The target is a DUF2171 domain-containing protein from Methylovorus.

Target sequence: MSVSHAILPGMPVLSAQNTKVGTVDGLEGTNLIKLTKDEQGQHHYIPKDWVASTDNAEVKLSCDEKRAVSEWLTQPN

Starting antibody Fv, numbered sequentially along each chain: VH: EVKLLESGPGLVAPSESLSITCTISGFSVSDHAISWIRQPPGKGLEWLGVIKADGKLNFNSLFKSRLSITRDNSKSQVFLEMDSLQTDDTAMYYCAKMASDGILDYWGQGTSVTVSS VL: EIVMTQSPKFMSTSIGDRVNITCKATQNVSFYLTWYQQKPGQSPQALIFLADIRNTGVPARFTGSGSGTDFTLTINNVKSEDLADYFCLQTNSKPLTFGSGTKLEIK

Structure prediction before any mutation:
């Protein structure tokens, strides 16, 4: 991962195809990004390892939206 | 182990109200959305509405005027109320856990409600 | 509201056959499509979620495909225990809407 900028609350999180996965709520532990609540009121957690880029004030993931939604966590591990 | 169990009145007279309780174990009702679904005899499934993890509600507009959904977090229970029942409200009623991606991943066994005089 | 049109409504098949069940949406639902199996006297069980991801414990002979508006559940090598109603659910938009259902009967 070649991340050159901080991951900050409010940044959009986009799939590799630029579809919206969520919005940064903060960091969780050393290896997770906590997302703001979804339409069901649930927080999700994604690995920092998924981040391909933080350019343009966006968190761009290396995976597509379907993989992100199928693998993201509902609780920190 | 995730479990949901519906408990309802069985038989309801026309124009009366229905009250069904969904009792939940294996997860916190404040962490996941709970949906209500019904299945009339020999027919397809109808989504009634949802109480979200934060307590906000969303109803199917076909039923919105007659429905109320509430919960009691300390008892791990979600409640469905439906007013002005008619015979075509006869159905199996289910509660279901909504997964983070909107999927109904765990369903209760259902409770049968018959609307008849 | 997004209408999910499922076909066939009824199918009679033999053990060992391959069965295709389709759902068509009136609007794009992306991959937010779940397939359910409801055996007689039981509550629905999720088979395939997110269009093509098999739920834990579901045999590999069940596969899902499609995206957008056209989706297919395929059952290869049908077995006697596959006697059930099958239906789809879109969760892209509220209200959540179910397909009309397919009753699968085994000869």
């Amino acid at each position: 991962m070649s991340v050159s900028h901080a991951i900050l609350p409010g940044m959009p999180v986009l799939s590799a195809q630029n579809t919206k996965v969520g919005t940064v709520d903060g960091l969780e532990g050393t290896n997770l990004i906590k997302l703001t609540k979804d339409e069901q009121g649930q927080h999700h957690y994604i690995p920092k390892d998924w981040v391909a880029s933080t350019d343009n004030a966006e968190v761009k993931l290396s995976c597509d939206e379907k993989r992100a939604v199928s693998e993201w966590l509902t609780q920190p591990n | 182990e995730v479990k949901l169990l519906e408990s309802g009145p069985g038989l309801v007279a026309p124009s009366e109200s229905l009250s069904i309780t969904c009792t939940i174990s294996g997860f916190s009702v404040s962490d996941h959305a709970i949906s209500w679904i019904r299945q009339p005899p020999g027919k397809g499934l109808e989504w009634l509405g949802v109480i979200k993890a934060d307590g906000k509600l969303n109803f199917n507009s076909l039923f919105k005027s007659r429905l109320s959904i509430t919960r009691d977090n300390s008892k791990s229970q979600v409640f469905l109320e439906m007013d002005s029942l008619q015979t075509d409200d006869t159905a199996m009623y289910y509660c279901a856990k909504m997964a983070s991606d909107g999927i109904l991943d765990y369903w209760g066994q259902g409770t049968s409600v018959t609307v008849s005089s | 509201e997004i209408v999910m049109t499922q076909s066939p409504k009824f199918m009679s098949t033999s053990i060992g056959d391959r069965v295709n069940i389709t759902c068509k949406a009136t609007q794009n639902v992306s991959f937010y499509l779940t397939w359910y199996q409801q055996k007689p006297g039981q509550s629905p069980q999720a088979l395939i979620f997110l269009a093509d991801i098999r739920n834990t414990g579901v045999p590999a002979r069940f596969t899902g495909s499609g995206s957008g508006t056209d989706f297919t559940l395929t059952i290869n090598n049908v077995k006697s225990e596959d006697l059930a109603d099958y239906f789809c659910l879109q969760t892209n938009s509220k209200p959540l809407t179910f397909g009309s259902g397919t009753k699968l009967e085994i000869k």

All structures and binding effects here are computed estimates that only experiments could confirm.

Introducing VH I103V into CDR-H3 leaves predicted affinity about the same. Neither version can be placed reliably on the target, so there are no contacts to compare. The starting design remains the incumbent.

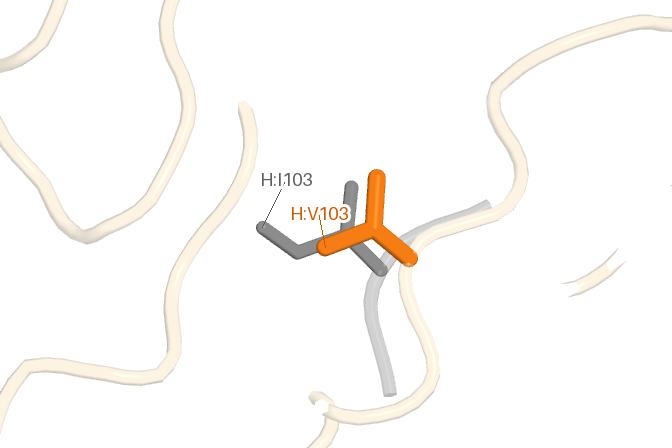
VH I103V, with the old side chain gray and the new one orange; target residues, blue in these close-ups, are too distant to appear. These views use one predicted model apiece and draw its polar contacts as dashes; the text follows the consensus of the predictions, so the two can differ.

The predicted verdict on VH S100P is reduced binding. Proline stiffens the backbone and removes its hydrogen-bond donor, which may not suit CDR-H3, but with placement still uncertain, that is a guess. Serine stays.

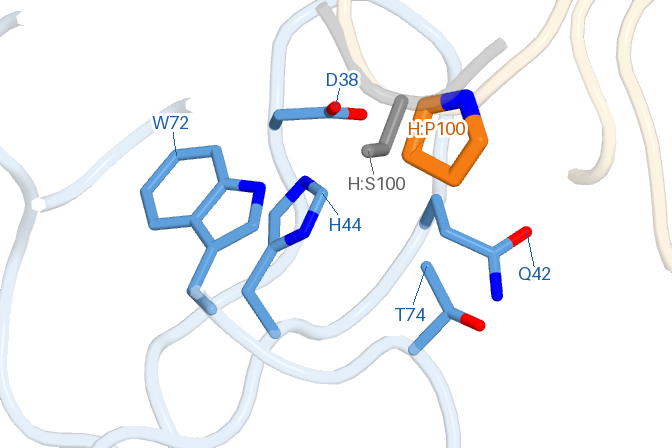
VH S100P with target D38, Q42, H44, W72 and T74.

Three changes are made together, VH H32Y/D101Q/G102R, and predicted binding improves. A credible complex emerges: VH Y32 in CDR-H1 rests against target Q42, while Q101 in CDR-H3 lies on the target's helical V69 and S70. VH R102 finds no lasting partner. Neutral glutamine may sit beside a valine more comfortably than aspartate did, though no swap can take the credit alone. This variant becomes the incumbent.

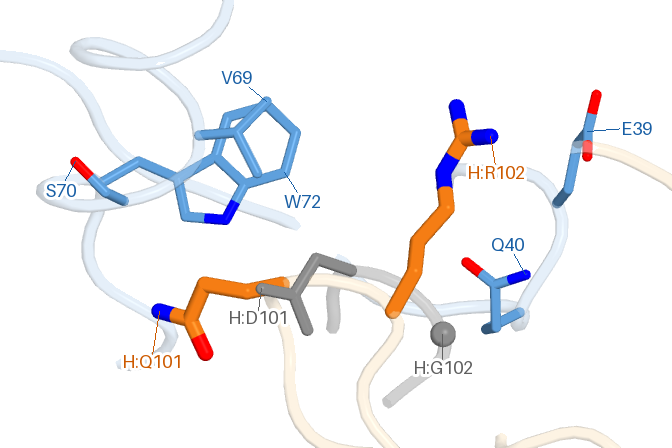
VH D101Q/G102R with target E39, Q40, V69, S70 and W72.

With VH A99S installed, the design is predicted to be a superior binder. Serine only grazes target Q42, as alanine did, but nearby VH Q101 gains a hydrogen bond to the backbone of target V69. The benefit may come indirectly, through the shape of CDR-H3. The swap is kept.

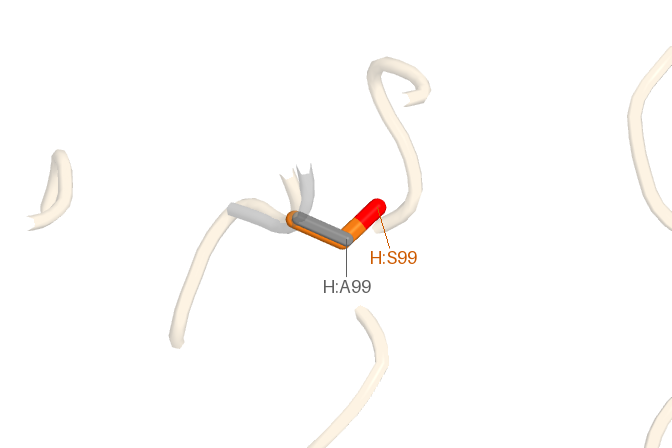
VH A99S, with no target residue close enough to draw.

VL L50V on the target: a predicted impairment. This CDR-L2 leucine reaches across target K66, V69 and S70, whereas valine holds on to K66 alone. The shorter side chain appears to cover too little of the helix, so leucine stays.

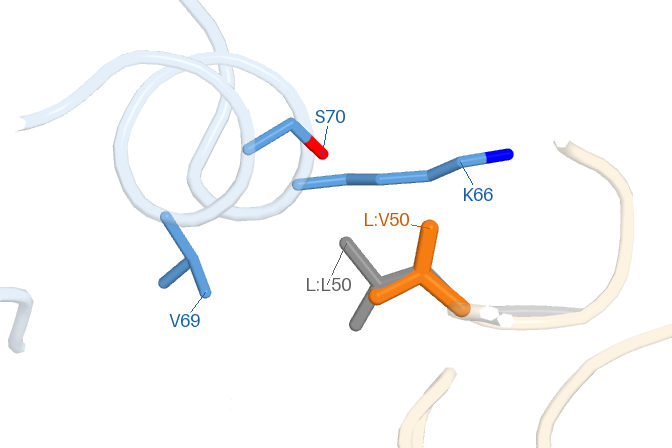
VL L50V with target K66, V69 and S70.

Introducing VH S99Y/S100I together with VL D52K sharply decreases predicted affinity, and the binder no longer docks convincingly. In the incumbent, VH S99 skims target Q42, VH S100 makes a backbone hydrogen bond to target W72, and VL D52 forms a salt bridge with target K66. Added bulk in CDR-H3 and a lysine facing a lysine are both plausible culprits. All three swaps are dropped.

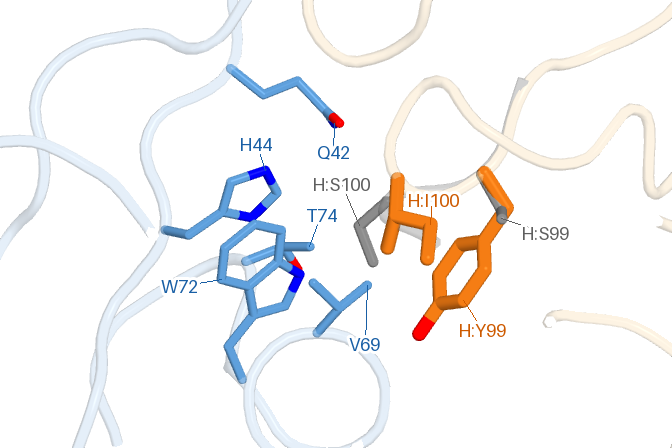
VH S99Y/S100I laid onto the earlier design's pose, with target Q42, H44, V69, W72 and T74.

For VH S100I alone, the predicted verdict is reduced binding. Isoleucine keeps the backbone hydrogen bond to target W72 and adds contact with H44, W72, L73 and T74, yet more contact does not help. A bulky, branched residue may constrain the loop. The milder decline suggests that the other swaps contributed to the previous collapse. The incumbent stands.

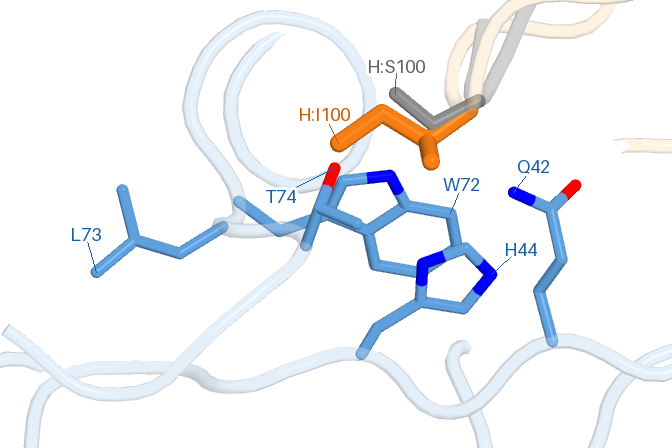
VH S100I with target Q42, H44, W72, L73 and T74.

The light chain receives VL F31Y/Y32H/I53V, and the computed outcome is a decline. In CDR-L1, Y31 retains phenylalanine's contact with target E65 and K66 and adds a hydrogen bond to E65, but H32 loses the one tyrosine made to that glutamate. In CDR-L2, V53 hardly reaches target K66, where isoleucine sat snugly. VH M98 also slips off target Q40. The losses seem to outweigh the gain, and none of the swaps is kept.

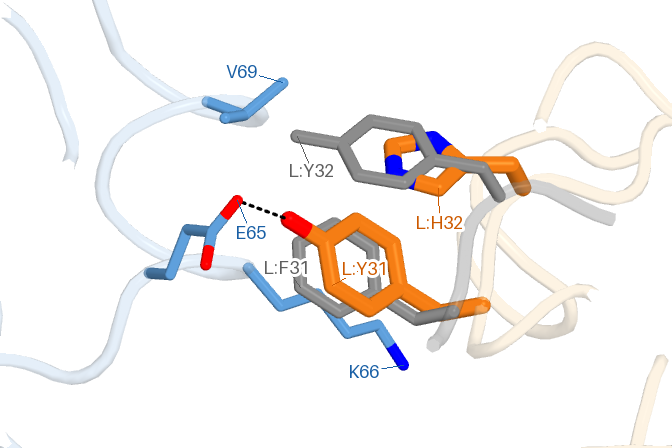
VL F31Y/Y32H with target E65, K66 and V69.

With VL L50K installed, the design is predicted to be a far inferior binder, without a dependable placement. Leucine offered a nonpolar surface to target K66, V69 and S70. Lysine would put a positive charge beside K66 and the greasy V69, a likely mismatch with both. Leucine stays again.

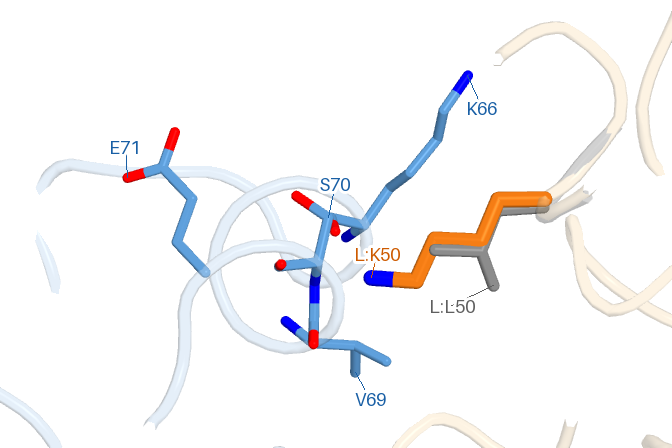
VL L50K laid onto the earlier design's pose, with target K66, V69, S70 and E71.

VH S100G on the target: a predicted improvement. The backbone hydrogen bond to target W72 survives, and the surroundings rearrange. New hydrogen bonds link the VH M98 backbone to target Q42, VH Q101 to the target W72 backbone, and VL K94 to target Q40. Those from VH D31 to target Q42 and VL Y32 to target E65 disappear, as does VH M98's close fit against target Q40. Given the results with proline and isoleucine, this position seems to favor a small, flexible residue. Glycine joins the incumbent.

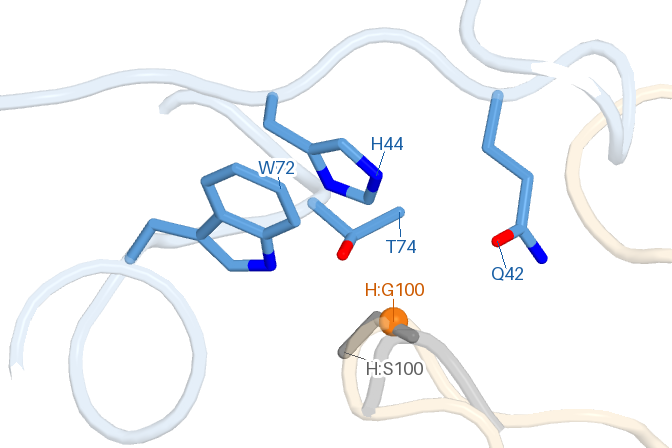
VH S100G with target Q42, H44, W72 and T74.

Introducing VH I103V into this newer background increases predicted affinity. Neither residue touches the target consistently. Meanwhile, the new hydrogen bonds from VH M98 and Q101 vanish, along with VL I53's contact with target K66, so the contacts do not explain the gain. Valine is carried forward, a reminder that a swap's effect can depend on the surrounding sequence.

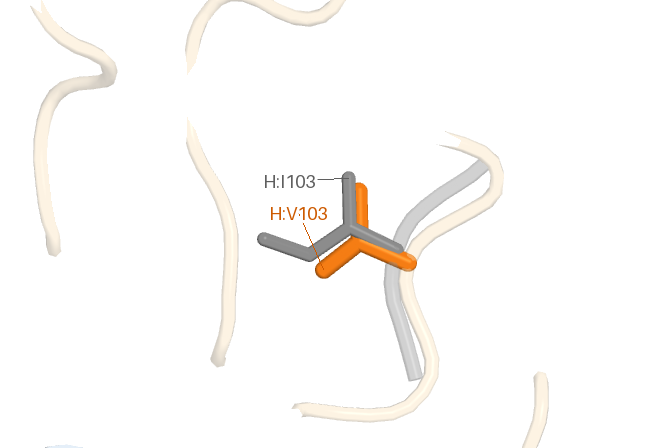
VH I103V, with no target residue within drawing range.

The predicted verdict on VH M98L is essentially unchanged binding. Where this CDR-H3 methionine only brushes target Q40 and Q42, leucine nestles against Q40 and makes a backbone hydrogen bond to Q42. VH Y32 gains contact with target Q75 and VH Q101 regains its bond to target W72, while VH K52 loses its close fit against target E39. These shifts bring no clear advantage, and the incumbent holds.

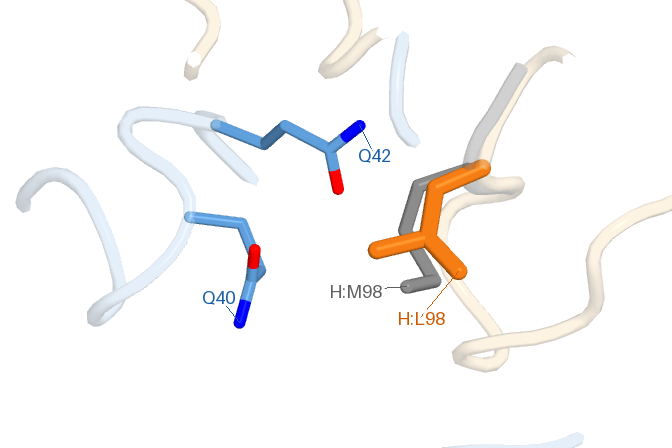
VH M98L with target Q40 and Q42.

A change is made in CDR-H2, VH K52R, and computed binding hardly moves. Both residues hydrogen bond to the backbone of target E39 and lie against Q40, although arginine gives up lysine's packing against E39. Either long, positive donor seems adequate. Lysine remains.

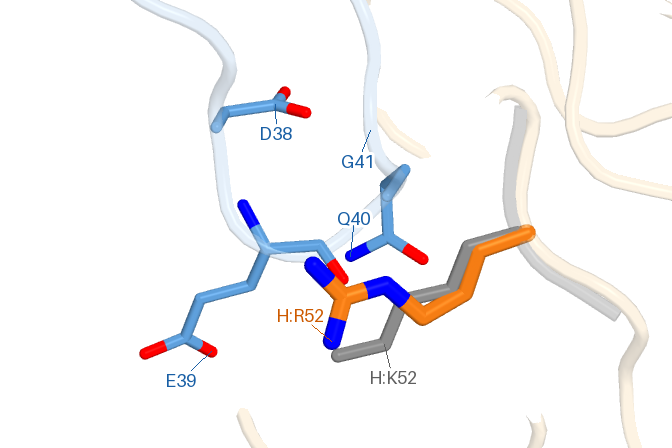
VH K52R with target D38, E39, Q40 and G41.

With VH N58D installed, the design is predicted to be a roughly equivalent binder. This CDR-H2 position has no steady partner on the target before or after, which may be why the added charge is tolerated. VH Q101's bond to the target W72 backbone reappears, again without clear benefit. The swap is set aside.

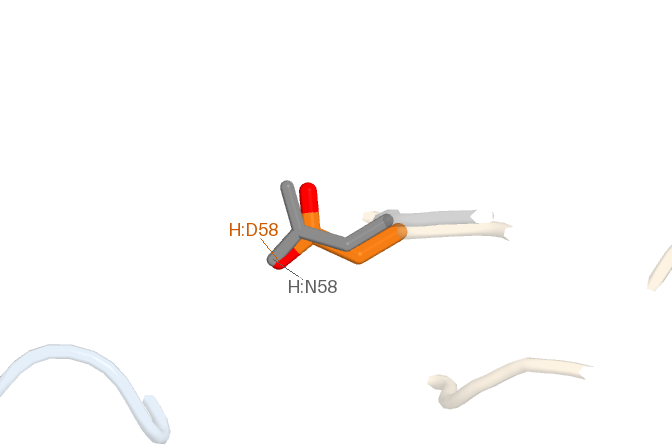
VH N58D, with no target residue near enough to show.

VH M98L plus VL Y32W/L96F on the target: a predicted improvement. VH L98 again settles against target Q40. VL W32 leans on target V69, where tyrosine only skimmed E65 and V69, and F96 in CDR-L3 just reaches target Q40, with which leucine had no steady contact. VL I53 returns to target K66, and VH Q101 bonds to the target W72 backbone while leaving S70. Because M98L alone made little difference, the VL swaps probably matter, perhaps through tryptophan's broader nonpolar face, though neither is tested alone. All three enter the incumbent.

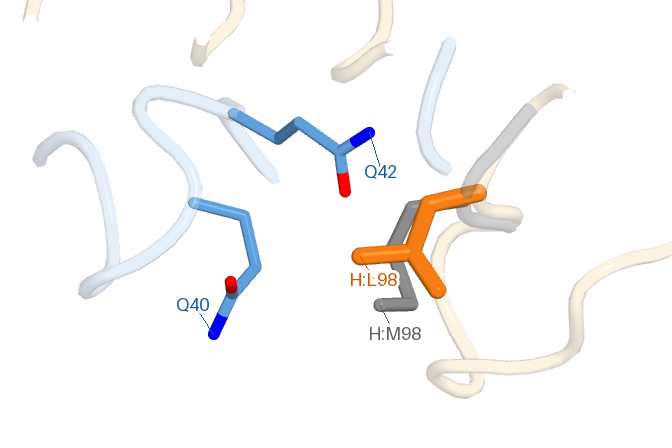
VH M98L with target Q40 and Q42.

Introducing VH A53G leaves predicted affinity about where it was. This CDR-H2 alanine makes a backbone-to-backbone hydrogen bond with target Q40 and fits against G41 and Q42; glycine merely brushes K37, Q40 and G41. VH D54 also loses touch with target G41, but VH R102 comes to rest on target Q40, possibly compensating. Alanine stays.

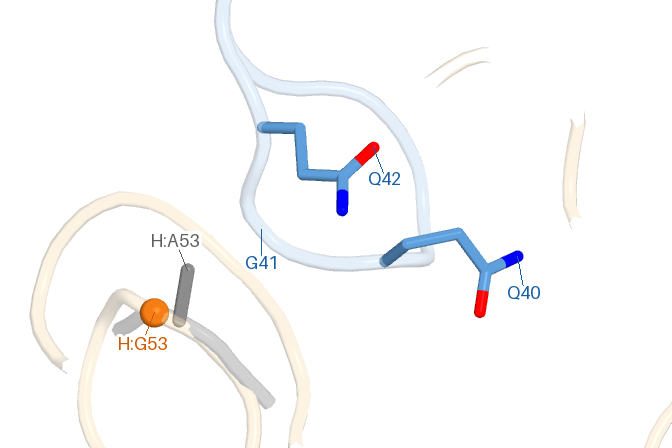
VH A53G with target Q40, G41 and Q42.

The predicted verdict on VH D31N is little change in binding. In CDR-H1, asparagine keeps aspartate's contact with target Q75 and adds a hydrogen bond to it. Such a bond may gain little over those both residues could make with water. The incumbent is unchanged.

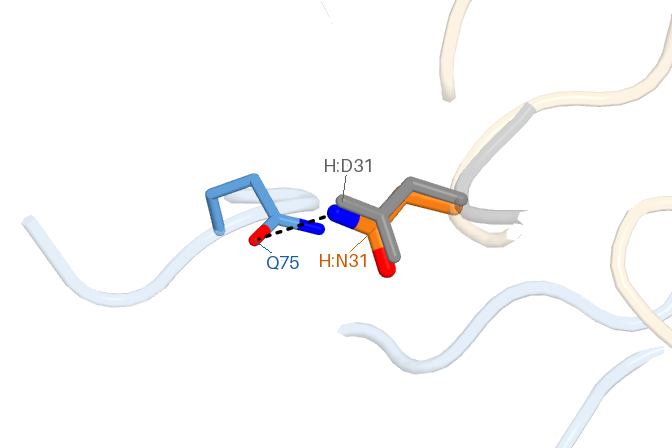
VH D31N with target Q75.

A change is made in CDR-L3, VL F96H, and the computed outcome is about even. Both rings make only glancing contact with target Q40, so their different polarity apparently matters little. Phenylalanine stays.

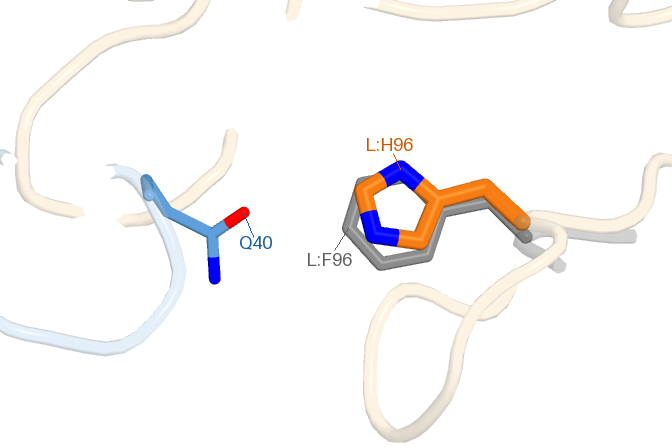
VL F96H with target Q40.

The best design overall carries VH H32Y/M98L/A99S/S100G/D101Q/G102R/I103V and VL Y32W/L96F. It is predicted to bind far better than the starting design, with a confidently modelled interface.

Final sequences: VH: EVKLLESGPGLVAPSESLSITCTISGFSVSDYAISWIRQPPGKGLEWLGVIKADGKLNFNSLFKSRLSITRDNSKSQVFLEMDSLQTDDTAMYYCAKLSGQRVLDYWGQGTSVTVSS VL: EIVMTQSPKFMSTSIGDRVNITCKATQNVSFWLTWYQQKPGQSPQALIFLADIRNTGVPARFTGSGSGTDFTLTINNVKSEDLADYFCLQTNSKPFTFGSGTKLEIK

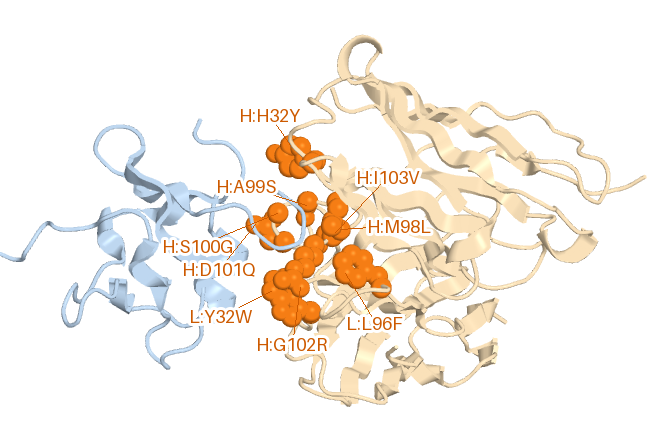
The final complex, with the target pale blue, the binder pale orange and side chains that differ from the start as orange spheres.

The predictions favor a binder that holds three parts of this target. On the helix carrying target E65, K66, V69 and S70, they favor ample nonpolar side chains: aromatics at VL 31 and 32, leucine at VL 50 and isoleucine at VL 53, with VL D52 supplying a negative partner for K66. The target loop from K37 to Q42 takes hydrogen-bond donors, lysine or arginine at VH 52 and lysine at VL 94, with VH A53, D54 and L98 fitted around it. Toward the target's C-terminus, VH G100 and Q101 hydrogen bond to W72, Q101 also bonds to the V69 backbone, and VH D31 and Y32 lie against Q75, with the tyrosine reaching T74 as well.

The same predictions argue against shortening VL L50, placing positive charge near target K66, or putting a rigid or bulky residue at VH 100. They favor small residues at VH 99 and 100 and a close fit along the helix, while an extra contact or hydrogen bond is no guarantee of better predicted binding.